# Single changes in a minibinder against a phage tail collar domain

The target, a Phage Tail Collar Domain from unclassified Hyphomicrobiales: MKPILGTIQIFPFNFAPTGWALCNGMLLSIAQNQPLFSLIGPTYGGNGTTDFALPTLAPLGPEGPSYYIAIHGDYPTR

The starting binder, 88 residues long: GPSLEEIIDNLIEVLNINSIVLVRLGAAVAASESLSEEEKRRLRKKLRKRARKLIRLSKVMRRLAPEEDQREMIDDKLIFHRNFIKKQ

Structure prediction before any mutation:
């Protein structure tokens, strides 16, 4: 079950499933997340040279459901 | 907790982000010289499946959206994802 990189889904969890990150505006390294950066860039923050931010989407409740973005997934390298 | 209007605004942003990702991945698949035709077909099928899920989400959102401008934006995304599926 390999997701499409950069897609956003709602999950009922209070933890990020493997390969997903919470949409809480956190900064990610461009060097370690180049494919995702090519899709969303610095649209949601970060300096655009070493880091970029994930979207900020408020959770539906304190223990979820929450919004998650796929940080691993299908992406053609060429 | 967030109001219904705020929840629908967030979901519209989810639709916007997912539509950008679908377009960019679709273009990357079409432009790839290294993917086999079978790999391209598999990825296009996954992109269409995702767009169909976004259409289903959009229909629920349309029923729940309290503001007319939200419903108009959701209708635009319904059209977008239906057209995306046809092009893949």
């Amino acid at each position: 079950m390999k997701p499409i990189l950069g897609t956003i889904q709602i999950f009922p969890f209070n933890f990020a499933p493997t390969g997903w990150a919470l949409c809480n505006g956190m900064l990610l390294s461009i060097a370690q997340n180049q494919p995702l950066f090519s899709l969303i860039g610095p649209t949601y923050g970060g300096n655009g040279t070493t880091d970029f931010a994930l979207p900020t989407l408020a959770p539906l409740g304190p223990e979820g459901p929450s919004y998650y973005i796929a940080i691993h997934g299908d992406y053609p390298t060429r | 907790g967030p109001s219904l209007e705020e929840i629908i605004d967030n979901l519209i942003e989810v639709l916007n982000i997912n539509s950008i990702v679908l377009v960019r991945l679709g273009a990357a698949v079409a432009a790839s010289e290294s993917l086999s035709e079978e790999e391209k077909r598999r990825l296009r099928k996954k992109l269409r499946k995702r767009a169909r899920k976004l259409i289903r989400l959009s229909k629920v959102m349309r029923r729940l959206a309290p503001e007319e401008d939200q419903r108009e934006m959701i209708d635009d995304k319904l059209i977008f994802h239906r057209n995306f599926i046809k092009k893949q």

The site on the target took in its N-terminal stretch (M1 to I10), a helical patch (S38 to I40) with nearby Y44, a loop between P55 and L60, the strand residue Y67, and the C-terminal tail (D74 to R78).

All structures and binding outcomes here were computed, and none was measured in an assay. Each trial made one change to the working design, meaning the best binder so far. At first that was the starting sequence, which the model could not place reliably on the target.

## 1. E to W at position 13

E13, in the binder's first helix, had no dependable contacts before it became tryptophan. With this change, binding was expected to decrease. The placement stayed uncertain, so no contact explained why trading an acid for a large ring fared poorly. E13 was kept.

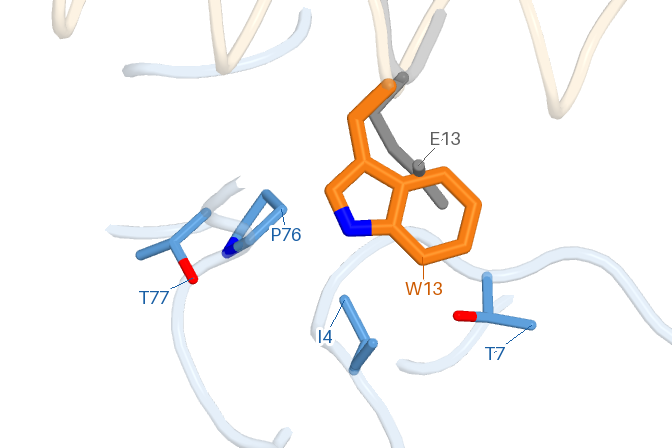
E to W at position 13, with the old binder laid onto the new pose, the old side chain gray, the new one orange and target I4, T7, P76 and T77 blue. These views use one predicted model apiece and draw its polar contacts as dashes; the text counts only contacts that most of the models share.

## 2. I to V at position 7

Swapping binder I7 for valine trimmed one carbon from a first-helix residue with no established partners. The predicted grip neither tightened nor loosened appreciably. This mild change left the binder without a settled position, and I7 stayed.

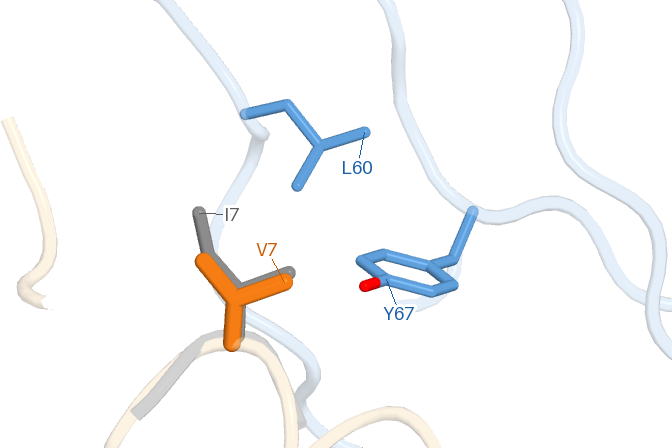
I to V at position 7, with target L60 and Y67.

## 3. N to S at position 18

Binder N18, also in the first helix and without known contacts, was shortened to serine. In the model, this appeared to leave the binder worse at binding. Serine has less reach for hydrogen bonding, but neither structure was reliable enough to confirm that explanation. N18 was retained.

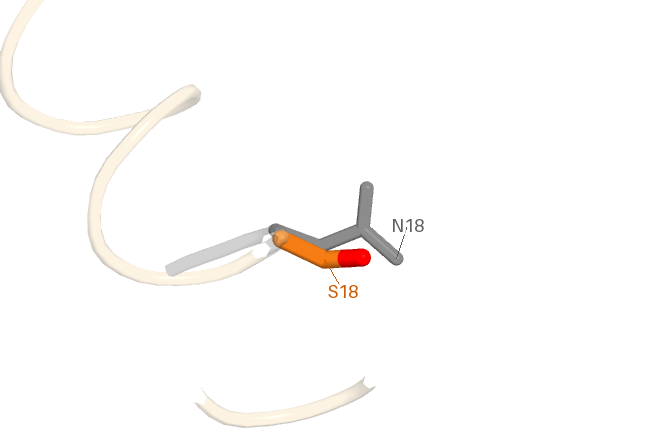
N to S at position 18, with the old binder laid onto the new pose and no target residue close enough to draw.

## 4. P to F at position 2

Phenylalanine replaced P2, a loop residue at the binder's N-terminus whose contacts were still undefined. The result was likely a poorer binder than the working design. No trustworthy complex emerged to show why, and the proline stayed.

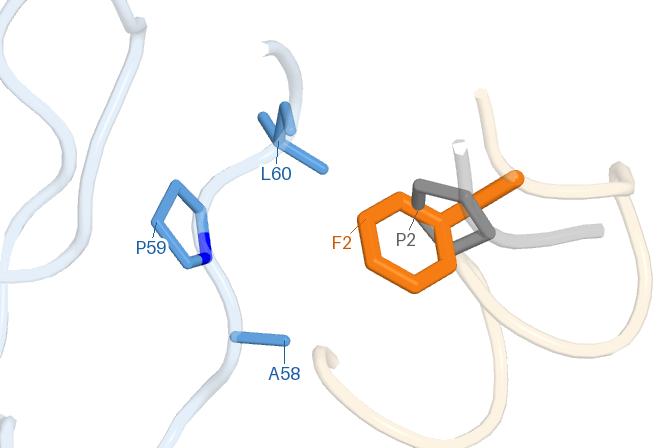
P to F at position 2, with target A58, P59 and L60.

## 5. N to F at position 10

The binder's polar N10, in the first helix, had no assignable partners and was changed to phenylalanine. This form was predicted to grip the target less tightly. The extra hydrophobic surface did not settle the docking, leaving the cause unclear. The change was dropped.

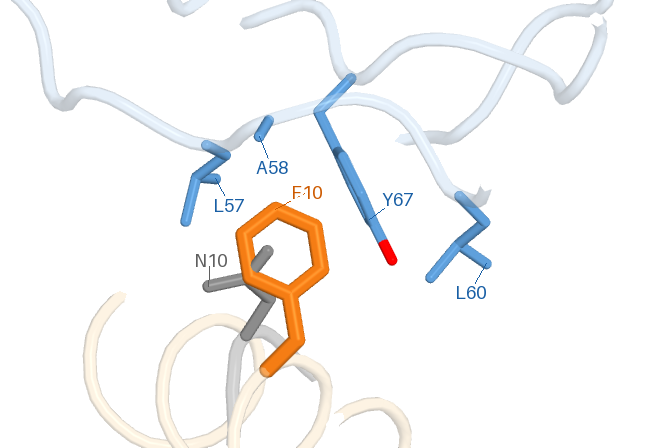
N to F at position 10, with target L57, A58, L60 and Y67.

## 6. L to V at position 43

L43, in the binder's second helix, likewise had no reliable contacts when it became valine. The computed verdict was reduced binding. Valine favors helices less than leucine does, which may have mattered, though there was no firm interface to inspect. L43 remained.

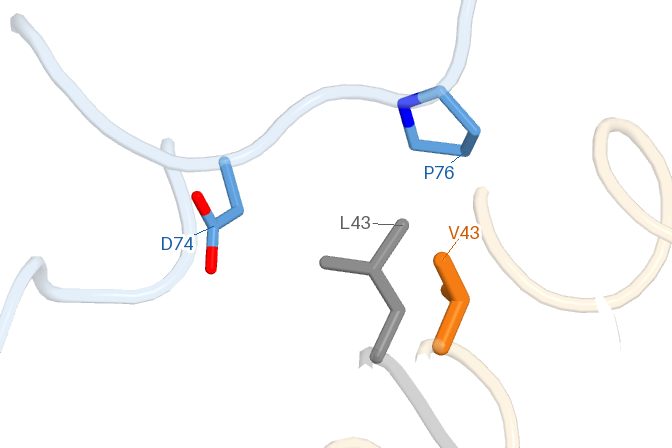
L to V at position 43, with target D74 and P76.

## 7. L to V at position 25

The same substitution was made at binder L25, a first-helix residue with no defined partners. Binding was expected to increase greatly over the working design.

The binder now docked confidently, with V25 resting against target I4 and L39. Valine is shorter than leucine but still hydrophobic, so it plausibly fitted this greasy patch while letting the helix lie closer. That was only an inference, since the leucine version offered no reliable structure for comparison. The V25 variant became the working design.

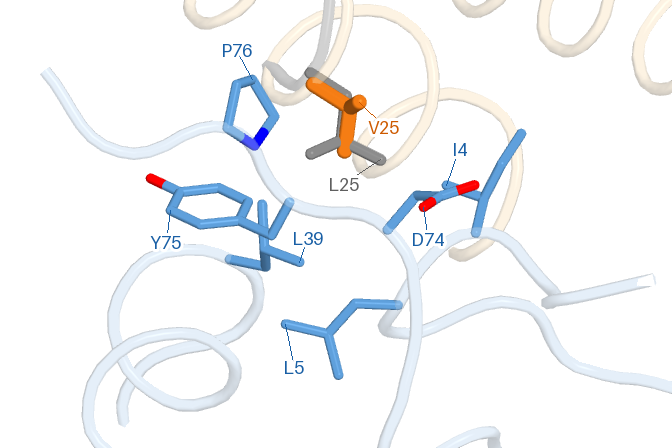
L to V at position 25, with target I4, L5, L39, D74, Y75 and P76.

## 8. L to V at position 43

Valine was tried at binder position 43 again, now with V25 present and L43 lying against target D74. The predicted grip loosened.

V43 only grazed D74. Elsewhere, binder N18 stopped packing against target I8, and binder S32 moved its hydrogen bond from the backbone of target T77 to that of R78. Leucine's longer reach probably helped seat the second helix, so it was kept.

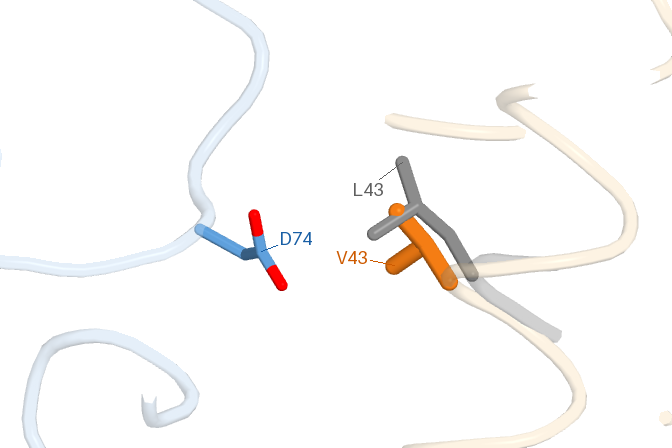
L to V at position 43, with target D74.

## 9. K to F at position 46

Binder K46, in the second helix, was changed to phenylalanine. The lysine had lain against target M1 and I4, hydrogen-bonded to the K2 backbone and formed a salt bridge with D74. In the model, the change left the binder far worse at binding.

The docking became unreliable. A phenyl ring can neither donate a conventional hydrogen bond nor pair with an acid, and its rigid bulk may also have fitted badly. K46 stayed.

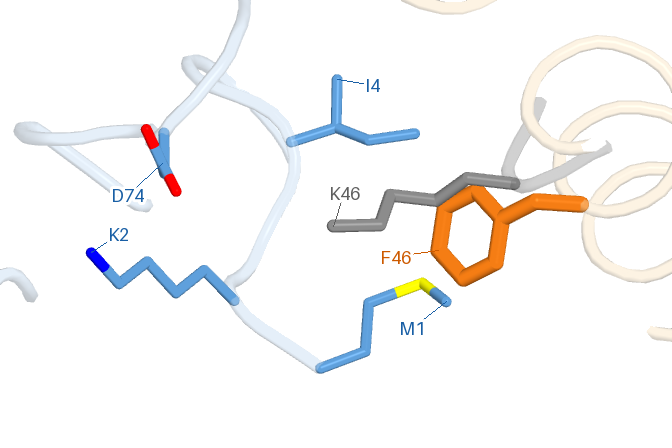
K to F at position 46, with target M1, K2, I4 and D74.

## 10. A to L at position 28

Leucine replaced binder A28, whose methyl group sat against target Y75 and P76 from the first helix. This was likely a much poorer binder than the working design, and it had no dependable placement. The target's tail probably lay too close to accommodate a larger side chain. A28 was retained.

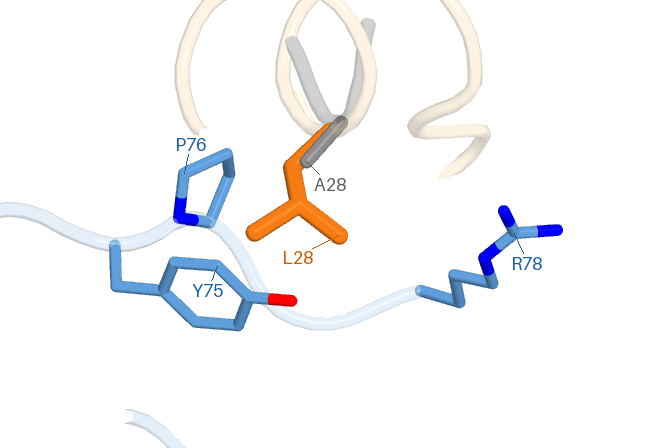
A to L at position 28, laid onto the earlier pose, with target Y75, P76 and R78.

## 11. R to F at position 24

Binder R24, in the first helix, became phenylalanine. The arginine had both leaned on target L39 and hydrogen-bonded to its backbone. The new form was predicted to grip far less tightly.

The model could no longer position it with confidence. Phenylalanine might seem a natural partner for leucine, but it cannot satisfy a backbone carbonyl, which may explain the loss. R24 remained.

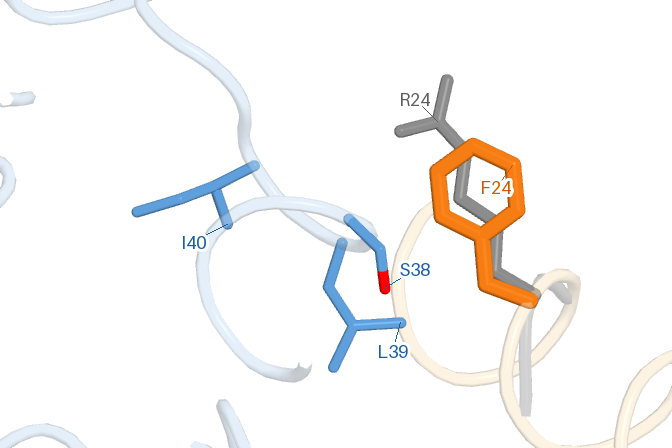
R to F at position 24, laid onto the earlier pose, with target S38, L39 and I40.

## 12. N to Y at position 18

Binder N18 by now touched target I8 and hydrogen-bonded to its backbone. It was changed to tyrosine, and the computed verdict was sharply reduced binding.

No reliable complex remained. Tyrosine can form hydrogen bonds, but its hydroxyl sits beyond a bulky ring, probably in the wrong place for this target strand. The change was discarded.

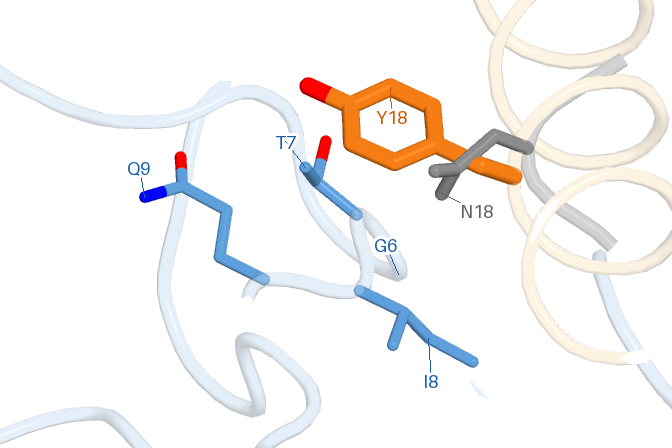
N to Y at position 18, laid onto the earlier pose, with target G6, T7, I8 and Q9.

## 13. S to D at position 34

Aspartate replaced S34, which sat in the loop between the binder's first two helices and hydrogen-bonded to the backbone of target T77. Binding was expected to increase.

D34 lay against target R78 instead, while binder R50 lost contact with target T7. A negative charge beside arginine could have been favorable, although no salt bridge was modelled and the contacts only partly explained the gain. D34 joined V25 in the working design.

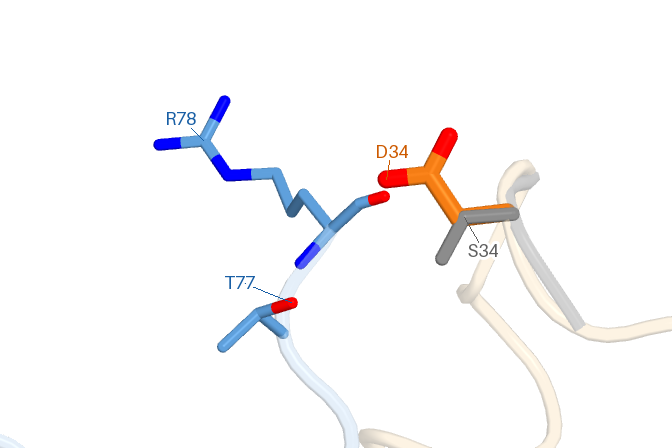
S to D at position 34, with target T77 and R78.

## 14. N to L at position 18

Binder N18, still touching target I8 and bonded to its backbone, was changed to leucine. The predicted grip loosened drastically, and the binder's position became uncertain.

Leucine is close to asparagine in size and shape but has no polar group. This suggested that the backbone hydrogen bond mattered more than hydrophobic contact with I8. N18 stayed.

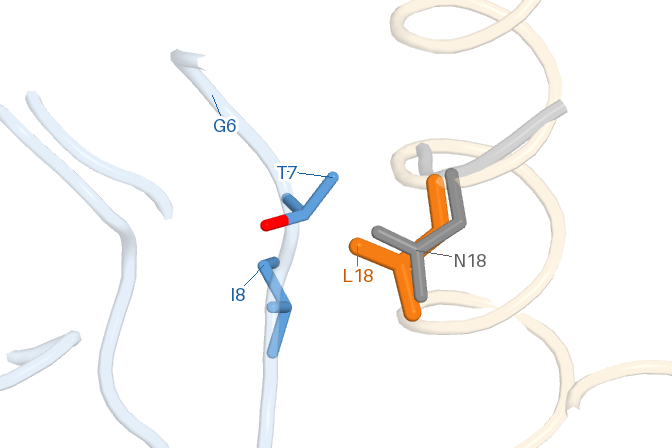
N to L at position 18, laid onto the earlier pose, with target G6, T7 and I8.

## 15. K to H at position 46

Histidine replaced binder K46, which touched target I4, bonded to the K2 backbone and paired with D74. In the model, this appeared to leave the binder worse at binding.

H46 rested on target P3 and I4 and hydrogen-bonded to D74, but the salt bridge and the K2 bond were gone. Being shorter and mostly uncharged, histidine seemed only a partial substitute, and lysine was kept.

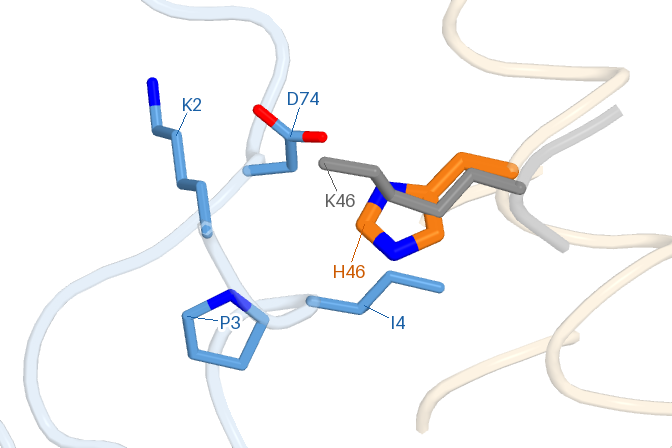
K to H at position 46, with target K2, P3, I4 and D74.

## 16. K to Y at position 46

Binder K46, with the same links to target K2, I4 and D74, was changed to tyrosine. The variant was likely a far poorer binder and could not be docked reliably.

As with phenylalanine, a large neutral ring seemed unable to stand in for a flexible, charged chain, even with a hydroxyl added. K46 remained.

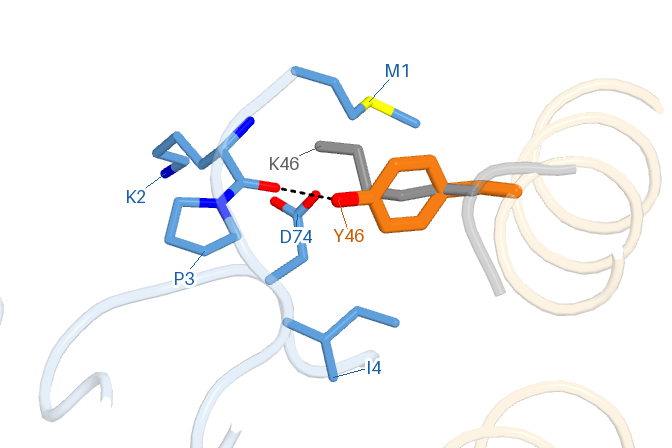
K to Y at position 46, with target M1, K2, P3, I4 and D74.

## 17. N to Q at position 18

Glutamine lengthened binder N18 by one carbon, at the spot where it touched target I8 and bonded to its backbone. This form was predicted to grip far more tightly.

Q18 hydrogen-bonded to the backbones of both G6 and I8 on the target and lay against T7 and I8. Binder V14 gained contact with target L57, and binder V21 with target L39, while binder R50 lost contact with target Q9. The longer amide apparently bridged backbone groups along the strand and helped the helix settle, something serine, leucine and tyrosine were poorly built to do. Q18 entered the working design.

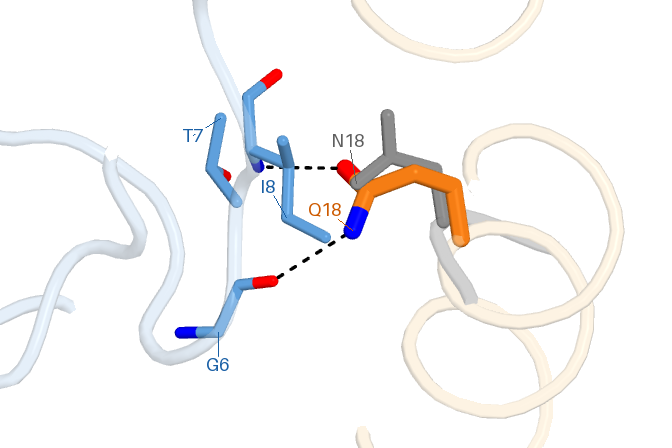
N to Q at position 18, with target G6, T7 and I8.

## 18. K to E at position 46

Glutamate reversed the charge of binder K46, which still engaged target I4, the K2 backbone and D74. The computed verdict was reduced binding.

E46 merely brushed target M1 and I4, without the hydrogen bond or salt bridge, and may have been repelled by D74. Phenylalanine and tyrosine had cost more in earlier backgrounds, so shape probably mattered alongside charge. The lysine stayed.

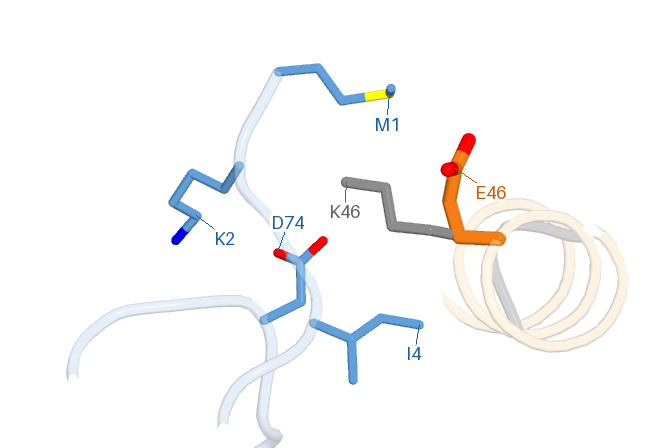
K to E at position 46, with target M1, K2, I4 and D74.

## The final design and what the target favors

The best design carried L to V at position 25, S to D at position 34 and N to Q at position 18. It had a confidently modelled interface and was predicted to bind far better than the start.

Final sequence: GPSLEEIIDNLIEVLNIQSIVLVRVGAAVAASEDLSEEEKRRLRKKLRKRARKLIRLSKVMRRLAPEEDQREMIDDKLIFHRNFIKKQ

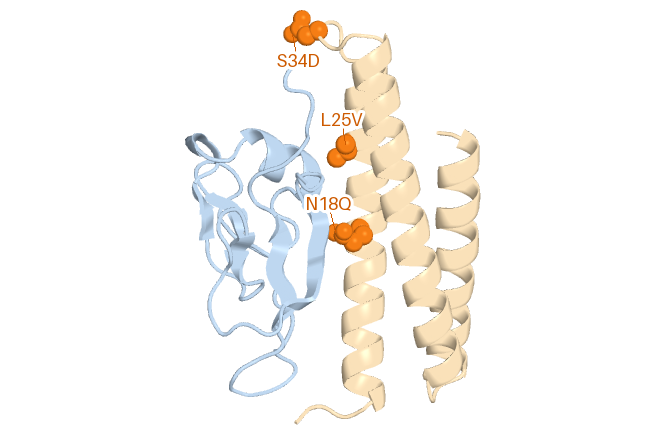
The whole final complex, with the target pale blue, the binder pale orange and side chains that differ from the start as orange spheres.

The predictions favored a first helix with a closely fitting hydrophobic face. Binder V25 met target I4 and L39, and binder A28 met target Y75 and P76, with leucine disfavored at both positions. Binder I7, L11, V14, I17 and V21 extended that face across target L60, Y67, L57, I8 and L39, though their side-chain preferences went largely untested.

Precisely placed polar groups were also favored. Binder position 18 did best with glutamine against the target's G6 and I8 backbone, position 24 with arginine against the L39 backbone, and position 46 with lysine between the K2 backbone and D74. Leucine at binder position 43 and aspartate at 34 suited the target's tail, at D74 and R78 respectively.

The predictions argued against adding bulk at binder positions 25 and 28, shortening L43, removing the positive charge at 46, or replacing the backbone-bonding residues with aromatic or purely hydrophobic ones. Every aromatic substitution tried lowered predicted binding.